Shaping a minibinder against bacterial thioredoxin

A loop proline, with a methionine beside it and a tyrosine close by, marks the surface of bacterial thioredoxin that this 68-residue helical minibinder covers. Structures and outcomes alike are computed rather than measured, with each effect resting on how a predicted interface scores.

Target sequence: MADSENLLTVTDGNFNEEVEQSGDLTMIDFWAAWCGPCRIIAPVVEQLADEYSGKGLRVGKLDVDQNPSTAARYGVRSIPTVLFFKDGEVVDRLVGAMPKPYFDQKIEALLGD

Starting binder: RREAERELERFIRRHRDFFAENRDIARRLRRLVRKLSDYLDIELVFMFIEENLHDADRIREFLEIMLR

In silico complex, binder last:
Amino acid sequence: MADSENLLTVTDGNFNEEVEQSGDLTMIDFWAAWCGPCRIIAPVVEQLADEYSGKGLRVGKLDVDQNPSTAARYGVRSIPTVLFFKDGEVVDRLVGAMPKPYFDQKIEALLGD
Amino acid sequence: RREAERELERFIRRHRDFFAENRDIARRLRRLVRKLSDYLDIELVFMFIEENLHDADRIREFLEIMLR
């Protein structure tokens, strides 16, 4: 699918550099192609990447089938799961498909810290 | 708007025992559906509630966040 320019593709190979070493609030969508609910929230994730571009939020996606080491490392046992990272640490975890206003509330709270 | 309210009433009827026992959730859900304009968000709300009928407190927490 055509992805937003503001949406990072993260992998086992680049996760440390792109996410763990970043000081910016970073939202990572853990997904897989077989996951229907993941596909349902994919446009929400893309919209958030565009809306919060330049506002202190980085947004990325990680395919758990192709990148199992990172999924295992962070205990991602069901998808979709969205992890929020700040200064190399997980600061929030959203399990299950959530509507956009739920993401808005979480993002704005974390950005206001 | 009218279609979303019809879908809501169908959803409540489908789970009427749950909503009869949790009238506060039903009231908040009606308020939320009127607030939401995007049908995808409404669909995702119904999906979340249906997945969590066994845990009314999780639904209450979810609705609190959505109604902020």

That proline is the target's P99. From the binder's helix 4, D41, L44, M47 and F48 meet its surroundings and the nearby target residues I40 and I41. From helix 5, F62, I65 and M66 gather around target Y102. Every swap is made in the binder, on the best design so far, called the incumbent.

1. Q: What do I65->T in helix 5 and R68->N at the chain's end do?
A: The variant scores far below the incumbent. I65 rests against target Y102 and Q105, and R68 grazes Q105; after the swaps, the binder cannot be placed reliably. Threonine's hydroxyl may suit the tyrosine ring less than a hydrocarbon does, but neither swap is tested alone.

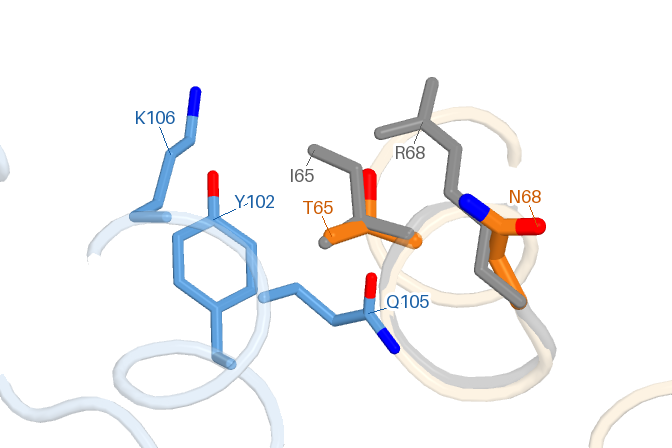
I65->T and R68->N laid onto the incumbent's pose, with old side chains gray, new ones orange, and target Y102, Q105 and K106 blue. Throughout, dashed lines are the polar contacts of just the one model drawn; the discussion ignores those that don't recur across predictions.

2. Q: How does the design fare with E21->R in helix 2 and F48->V in helix 4?
A: Computed binding goes up sharply, and both swaps carry forward. F48 leans on target M98, whereas valine only brushes A97, M98 and P99. Position 21 makes no lasting contact in either form. A smaller side chain may let the helix settle against the loop, though the charge reversal could also contribute.

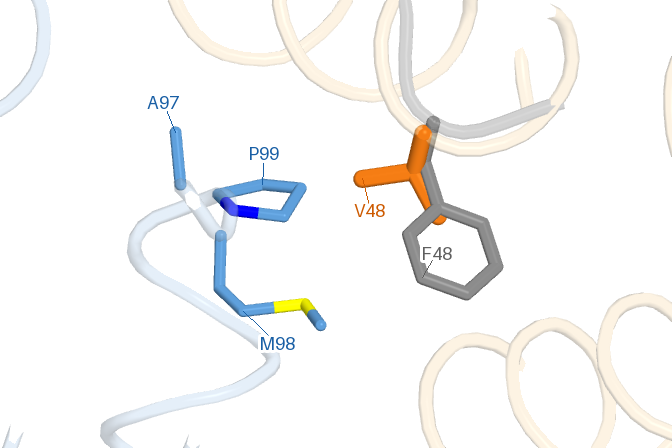
F48->V beside target A97, M98 and P99.

3. Q: What follows from E43->L and L44->A, neighbors in helix 4?
A: The pair is predicted to impair binding severely. E43 has no stable target partner, but L44 nestles among target I40, I41, M98 and P99. Alanine probably leaves that hydrophobic patch unfilled, and no dependable binding arrangement emerges.

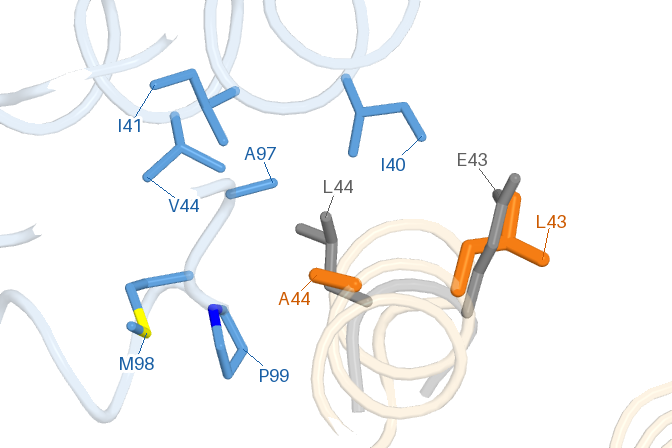
L44->A and E43->L with target I40, I41, M98 and P99.

4. Q: What about D41->L in helix 4 with F62->M in helix 5?
A: This design is predicted to bind much worse, and its placement is uncertain. D41 lies against target P99 and P101 and hydrogen-bonds to the K100 backbone, while F62 covers target M98, P99 and Y102. Leucine's side chain cannot form that bond, and methionine lacks the flat ring; either loss could matter.

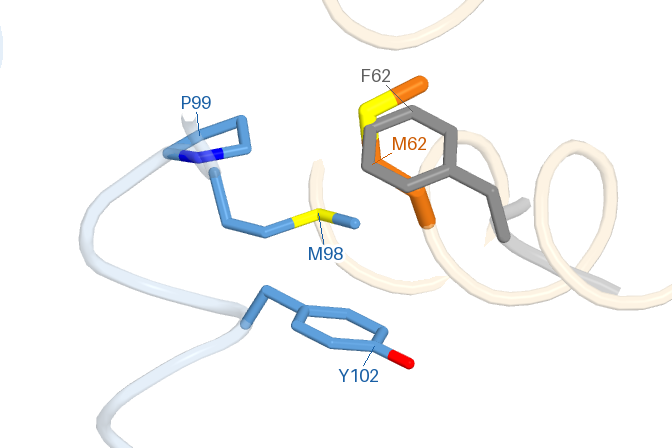
F62->M beside target M98, P99 and Y102.

5. Q: How do L40->Y in helix 4 and F62->L compare with the incumbent?
A: They score far below it. Binder L40 only skims target I40, P43 and V44, so tyrosine may be too bulky there. Leucine at 62 stays hydrophobic but removes the ring that meets target M98, P99 and Y102. With no trustworthy structure for the variant, both explanations are tentative.

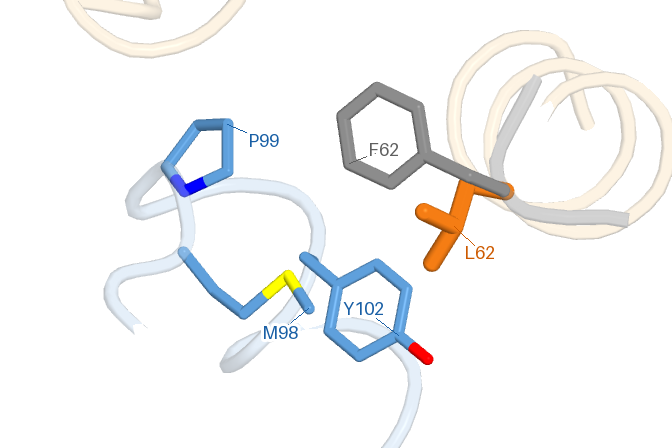
F62->L laid onto the incumbent's pose, with target M98, P99 and Y102.

6. Q: What happens with V48->M and R68->T?
A: Computed binding goes down steeply, and the complex is left ill defined. V48 sits lightly on target A97, M98 and P99, where a longer methionine might crowd the loop. R68 now lies against target Q105, which threonine may be too short to reach.

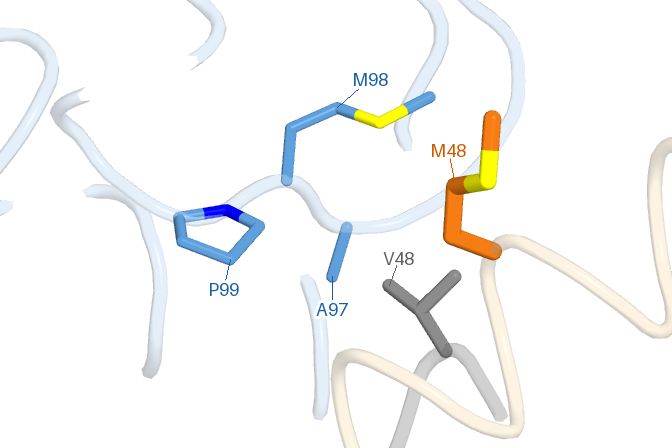
V48->M near target A97, M98 and P99.

7. Q: Where do Y39->P in helix 4 and I65->V leave the design?
A: It scores above the incumbent and replaces it. Valine keeps isoleucine's contacts with target Y102 and Q105, remaining branched and nonpolar. Position 39 has no consistent target contact before or after. Proline may help define the start of helix 4, but the contacts do not explain the gain.

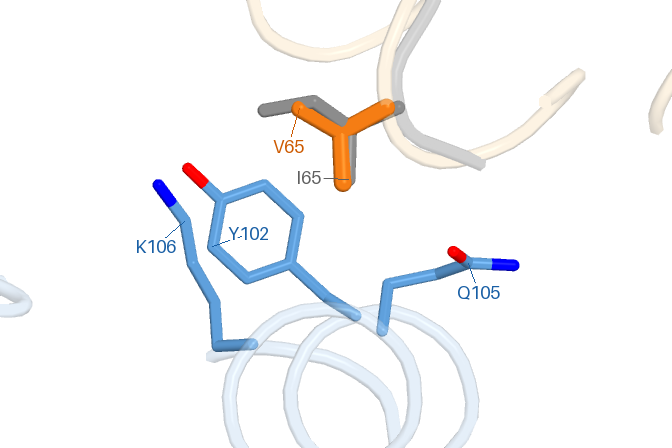
I65->V beside target Y102, Q105 and K106.

8. Q: What is the effect of D41->A with R68->L?
A: The variant is predicted to bind far worse. Alanine loses the hydrogen bond to the target's K100 backbone and only grazes P99 and P101; binder L44 also loses its contact with target M98. Leucine at 68 still meets target Q105, so the change at 41 is the likelier cause.

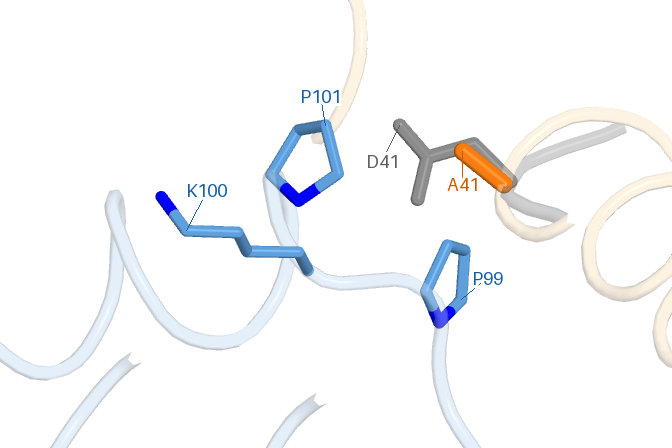
D41->A with target P99, K100 and P101.

9. Q: What comes of pairing L44->A with V65->I?
A: Computed binding goes down a long way, with no reliable pose. Isoleucine at 65 fits against target Y102 and Q105 in earlier incumbents. Suspicion therefore falls on alanine, which, as in trial 3, lacks leucine's reach across target I40, I41, M98 and P99.

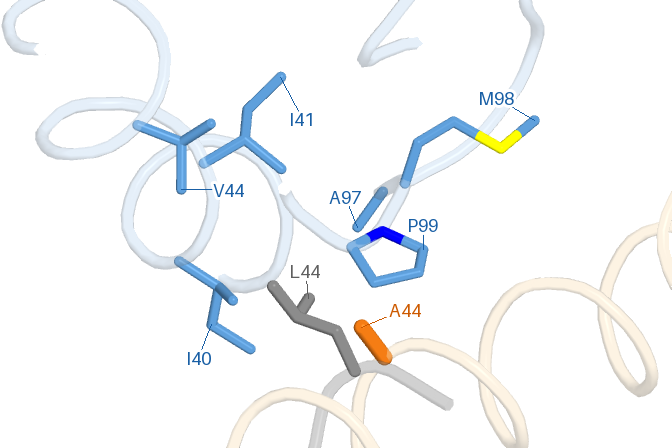
L44->A among target I40, I41, M98 and P99.

10. Q: How do L36->I, in the loop before helix 4, and M47->Y, within that helix, fare?
A: Together they score far below the incumbent. Position 36 gives up its faint touch on target P101. M47 lies across target P37 and I40, whereas tyrosine keeps P37 but trades I40 for A97. A flexible methionine may follow this surface better than a rigid ring, though either swap could be responsible.

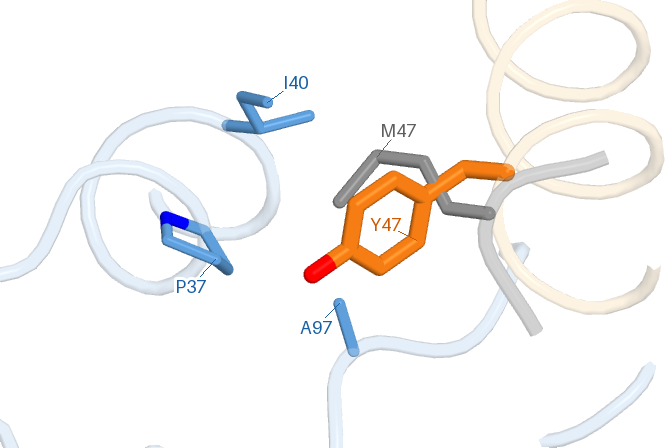
M47->Y with target P37, I40 and A97.

11. Q: And if D41->F accompanies M47->Y?
A: The combination is predicted to impair binding greatly. Phenylalanine offers no side-chain hydrogen bond to the target's K100 backbone and adds bulk beside P99 and P101. Tyrosine may again disturb contact with target I40, but the variant's structure is too uncertain to tell.

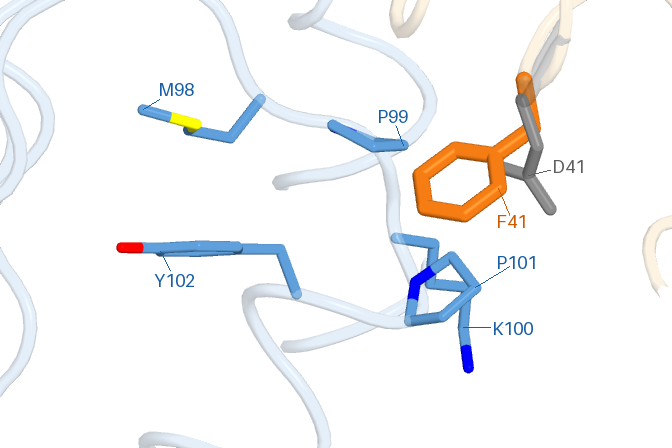
D41->F laid onto the incumbent's pose, near target P99, K100 and P101.

12. Q: What do S37->E, in the loop before helix 4, and V65->I change?
A: The variant scores about level with the incumbent, which stays. Neither residue at 37 engages the target steadily, and isoleucine meets target Y102 and Q105 as valine does. The extra carbon seems to matter little, hinting that the proline contributes in trial 7.

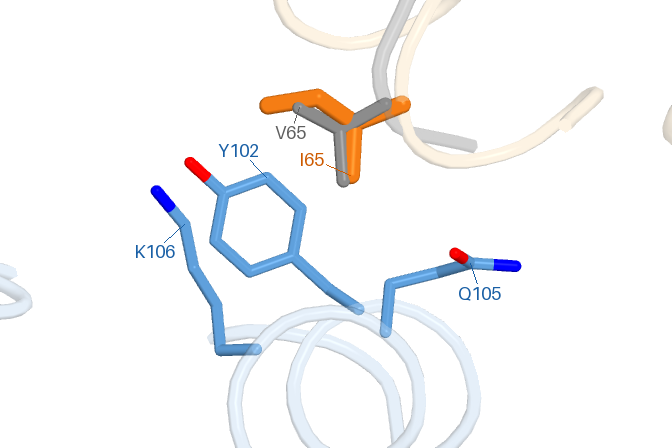
V65->I beside target Y102, Q105 and K106.

13. Q: How does helix 4 take L40->V and L44->F?
A: The result is predicted to bind much worse and has no clear docking position. Valine shortens a side chain that only brushes target I40, P43 and V44. Phenylalanine puts a broad ring where leucine fits among target I40, I41, M98 and P99. Alongside the alanine variants, this suggests that position 44 depends on shape as well as hydrophobicity.

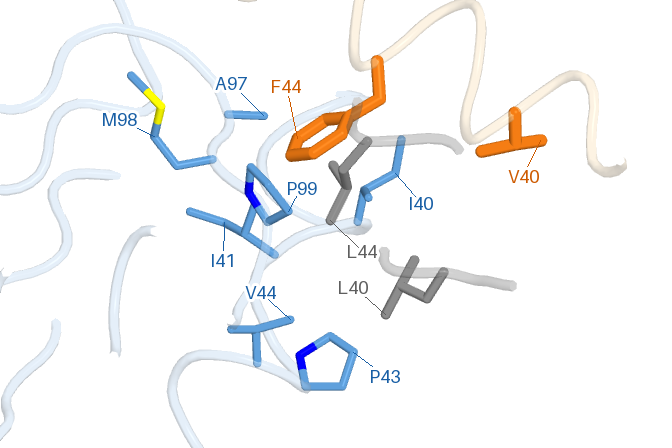
L44->F and L40->V with target I40, I41, P43, V44, M98 and P99.

14. Q: What results from E43->K in helix 4 and A56->P in helix 5?
A: The pair is predicted to improve binding, giving a new incumbent. Lysine grazes target I40 just as glutamate does, and position 56 has no persistent target contact either way. The contacts leave the gain unexplained; altered charge or a stiffer start to helix 5 might contribute.

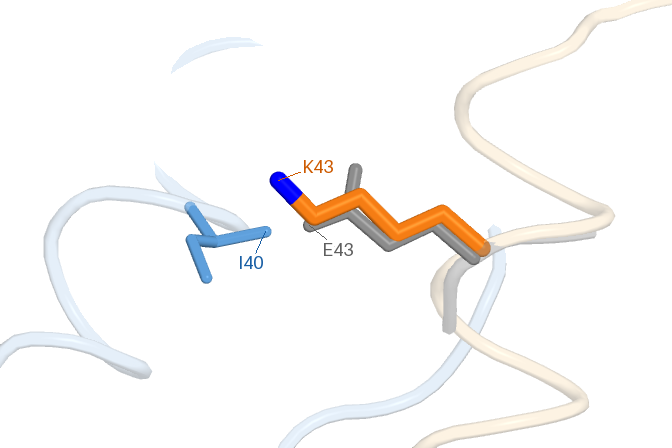
E43->K next to target I40.

15. Q: What happens when L36->V joins M47->V?
A: Computed binding goes down heavily. Position 36 loses its slight contact with target P101, and position 47 lets go of target P37 and I40. Valine is probably too short to replace methionine here, although, as in trial 10, the two positions change together.

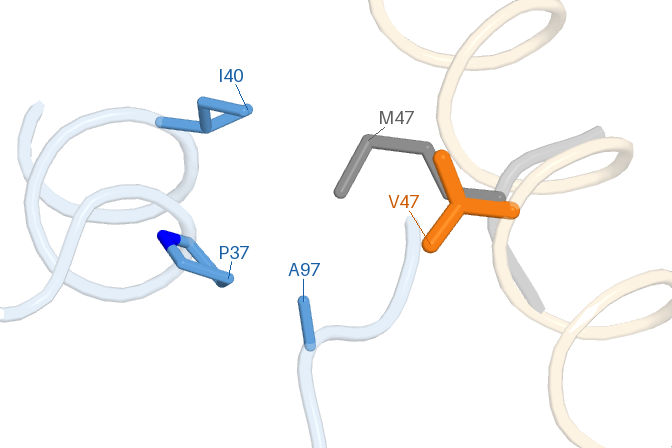
M47->V with target P37, I40 and A97.

16. Q: How does L44->A fare alongside V48->F?
A: It scores far below the incumbent, without a credible pose. Alanine trims the side chain that spans target I40, I41, M98 and P99, while phenylalanine restores bulk where valine skims the target loop. A larger residue one turn along apparently cannot stand in for L44.

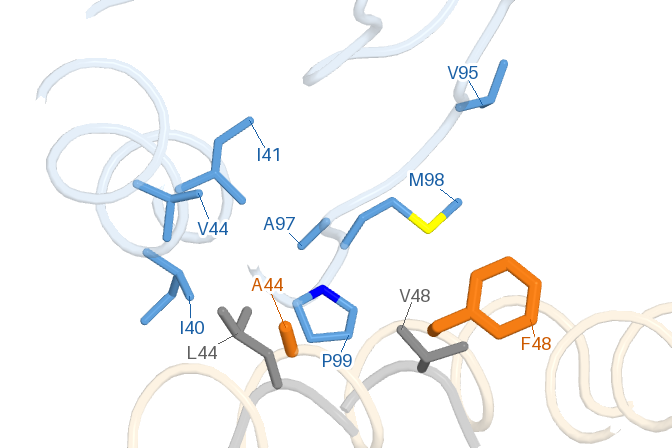
L44->A and V48->F near target I40, I41, A97, M98 and P99.

17. Q: What do D41->I and R68->H bring?
A: They are predicted to impair binding severely, and the binder's position becomes doubtful. R68 only brushes target Q105 in this incumbent, so it seems to have little to lose. The likelier cost is replacing aspartate with a side chain unable to hydrogen-bond to the target's K100 backbone.

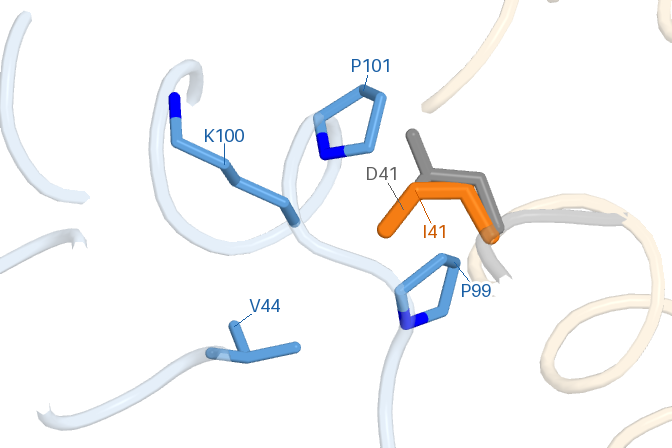
D41->I laid onto the incumbent's pose, with target V44, P99, K100 and P101.

18. Q: What about H54->G, in the loop before helix 5, with V65->I?
A: Computed binding is essentially unchanged, so the incumbent remains. Position 54 holds no regular target contact in either form, and isoleucine preserves those with target Y102 and Q105. Binder R68 settles more fully against Q105, with no evident benefit.

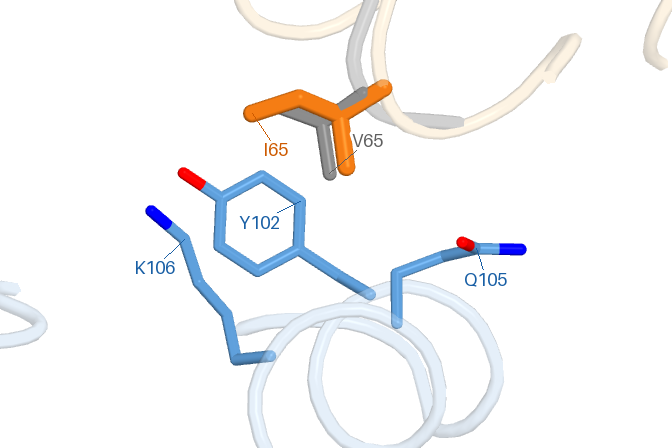
V65->I facing target Y102, Q105 and K106.

19. Q: How does the design respond to D41->M and V65->P?
A: It is predicted to bind far worse, with no well-defined complex. Methionine is a poor substitute for aspartate as a partner for the target's K100 backbone. Proline, late in helix 5, may also distort the turn that meets target Y102 and Q105.

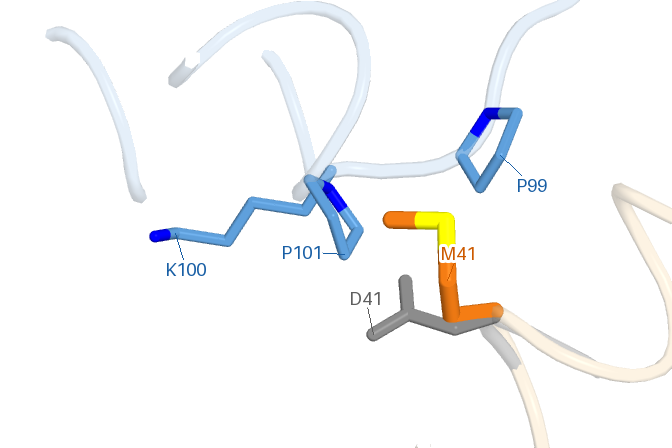
D41->M laid onto the incumbent's pose, beside target P99, K100 and P101.

The best design comes from trial 14 and scores far above the start. It carries E21->R, Y39->P, E43->K, F48->V, A56->P and I65->V.

Final binder: RREAERELERFIRRHRDFFARNRDIARRLRRLVRKLSDPLDIKLVFMVIEENLHDPDRIREFLEVMLR

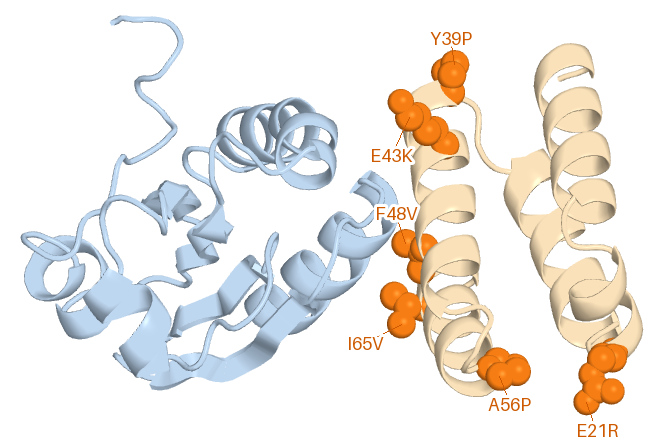
The final complex, with the target pale blue, the binder pale orange, and side chains that differ from the start as orange spheres.

The predictions favor a closely fitted hydrophobic face around target P99, with a polar anchor. On binder helix 4, that means aspartate at 41 for the target's K100 backbone, leucine at 44 for target I40, I41, M98 and P99, methionine at 47 for target P37 and I40, and probably a small residue such as valine at 48. On helix 5, they favor phenylalanine at 62 against target M98, P99 and Y102, and valine or isoleucine at 65 against Y102 and Q105. Binder V45 and M66 also rest on target P99, though neither is varied.

Because swaps come in pairs, the cautions are inferences: avoid nonpolar replacements at binder position 41, a much smaller or an aromatic side chain at 44 or 47, loss of the ring at 62, and threonine or proline at 65. The prolines that the predictions accept sit early in helices, off the contact face.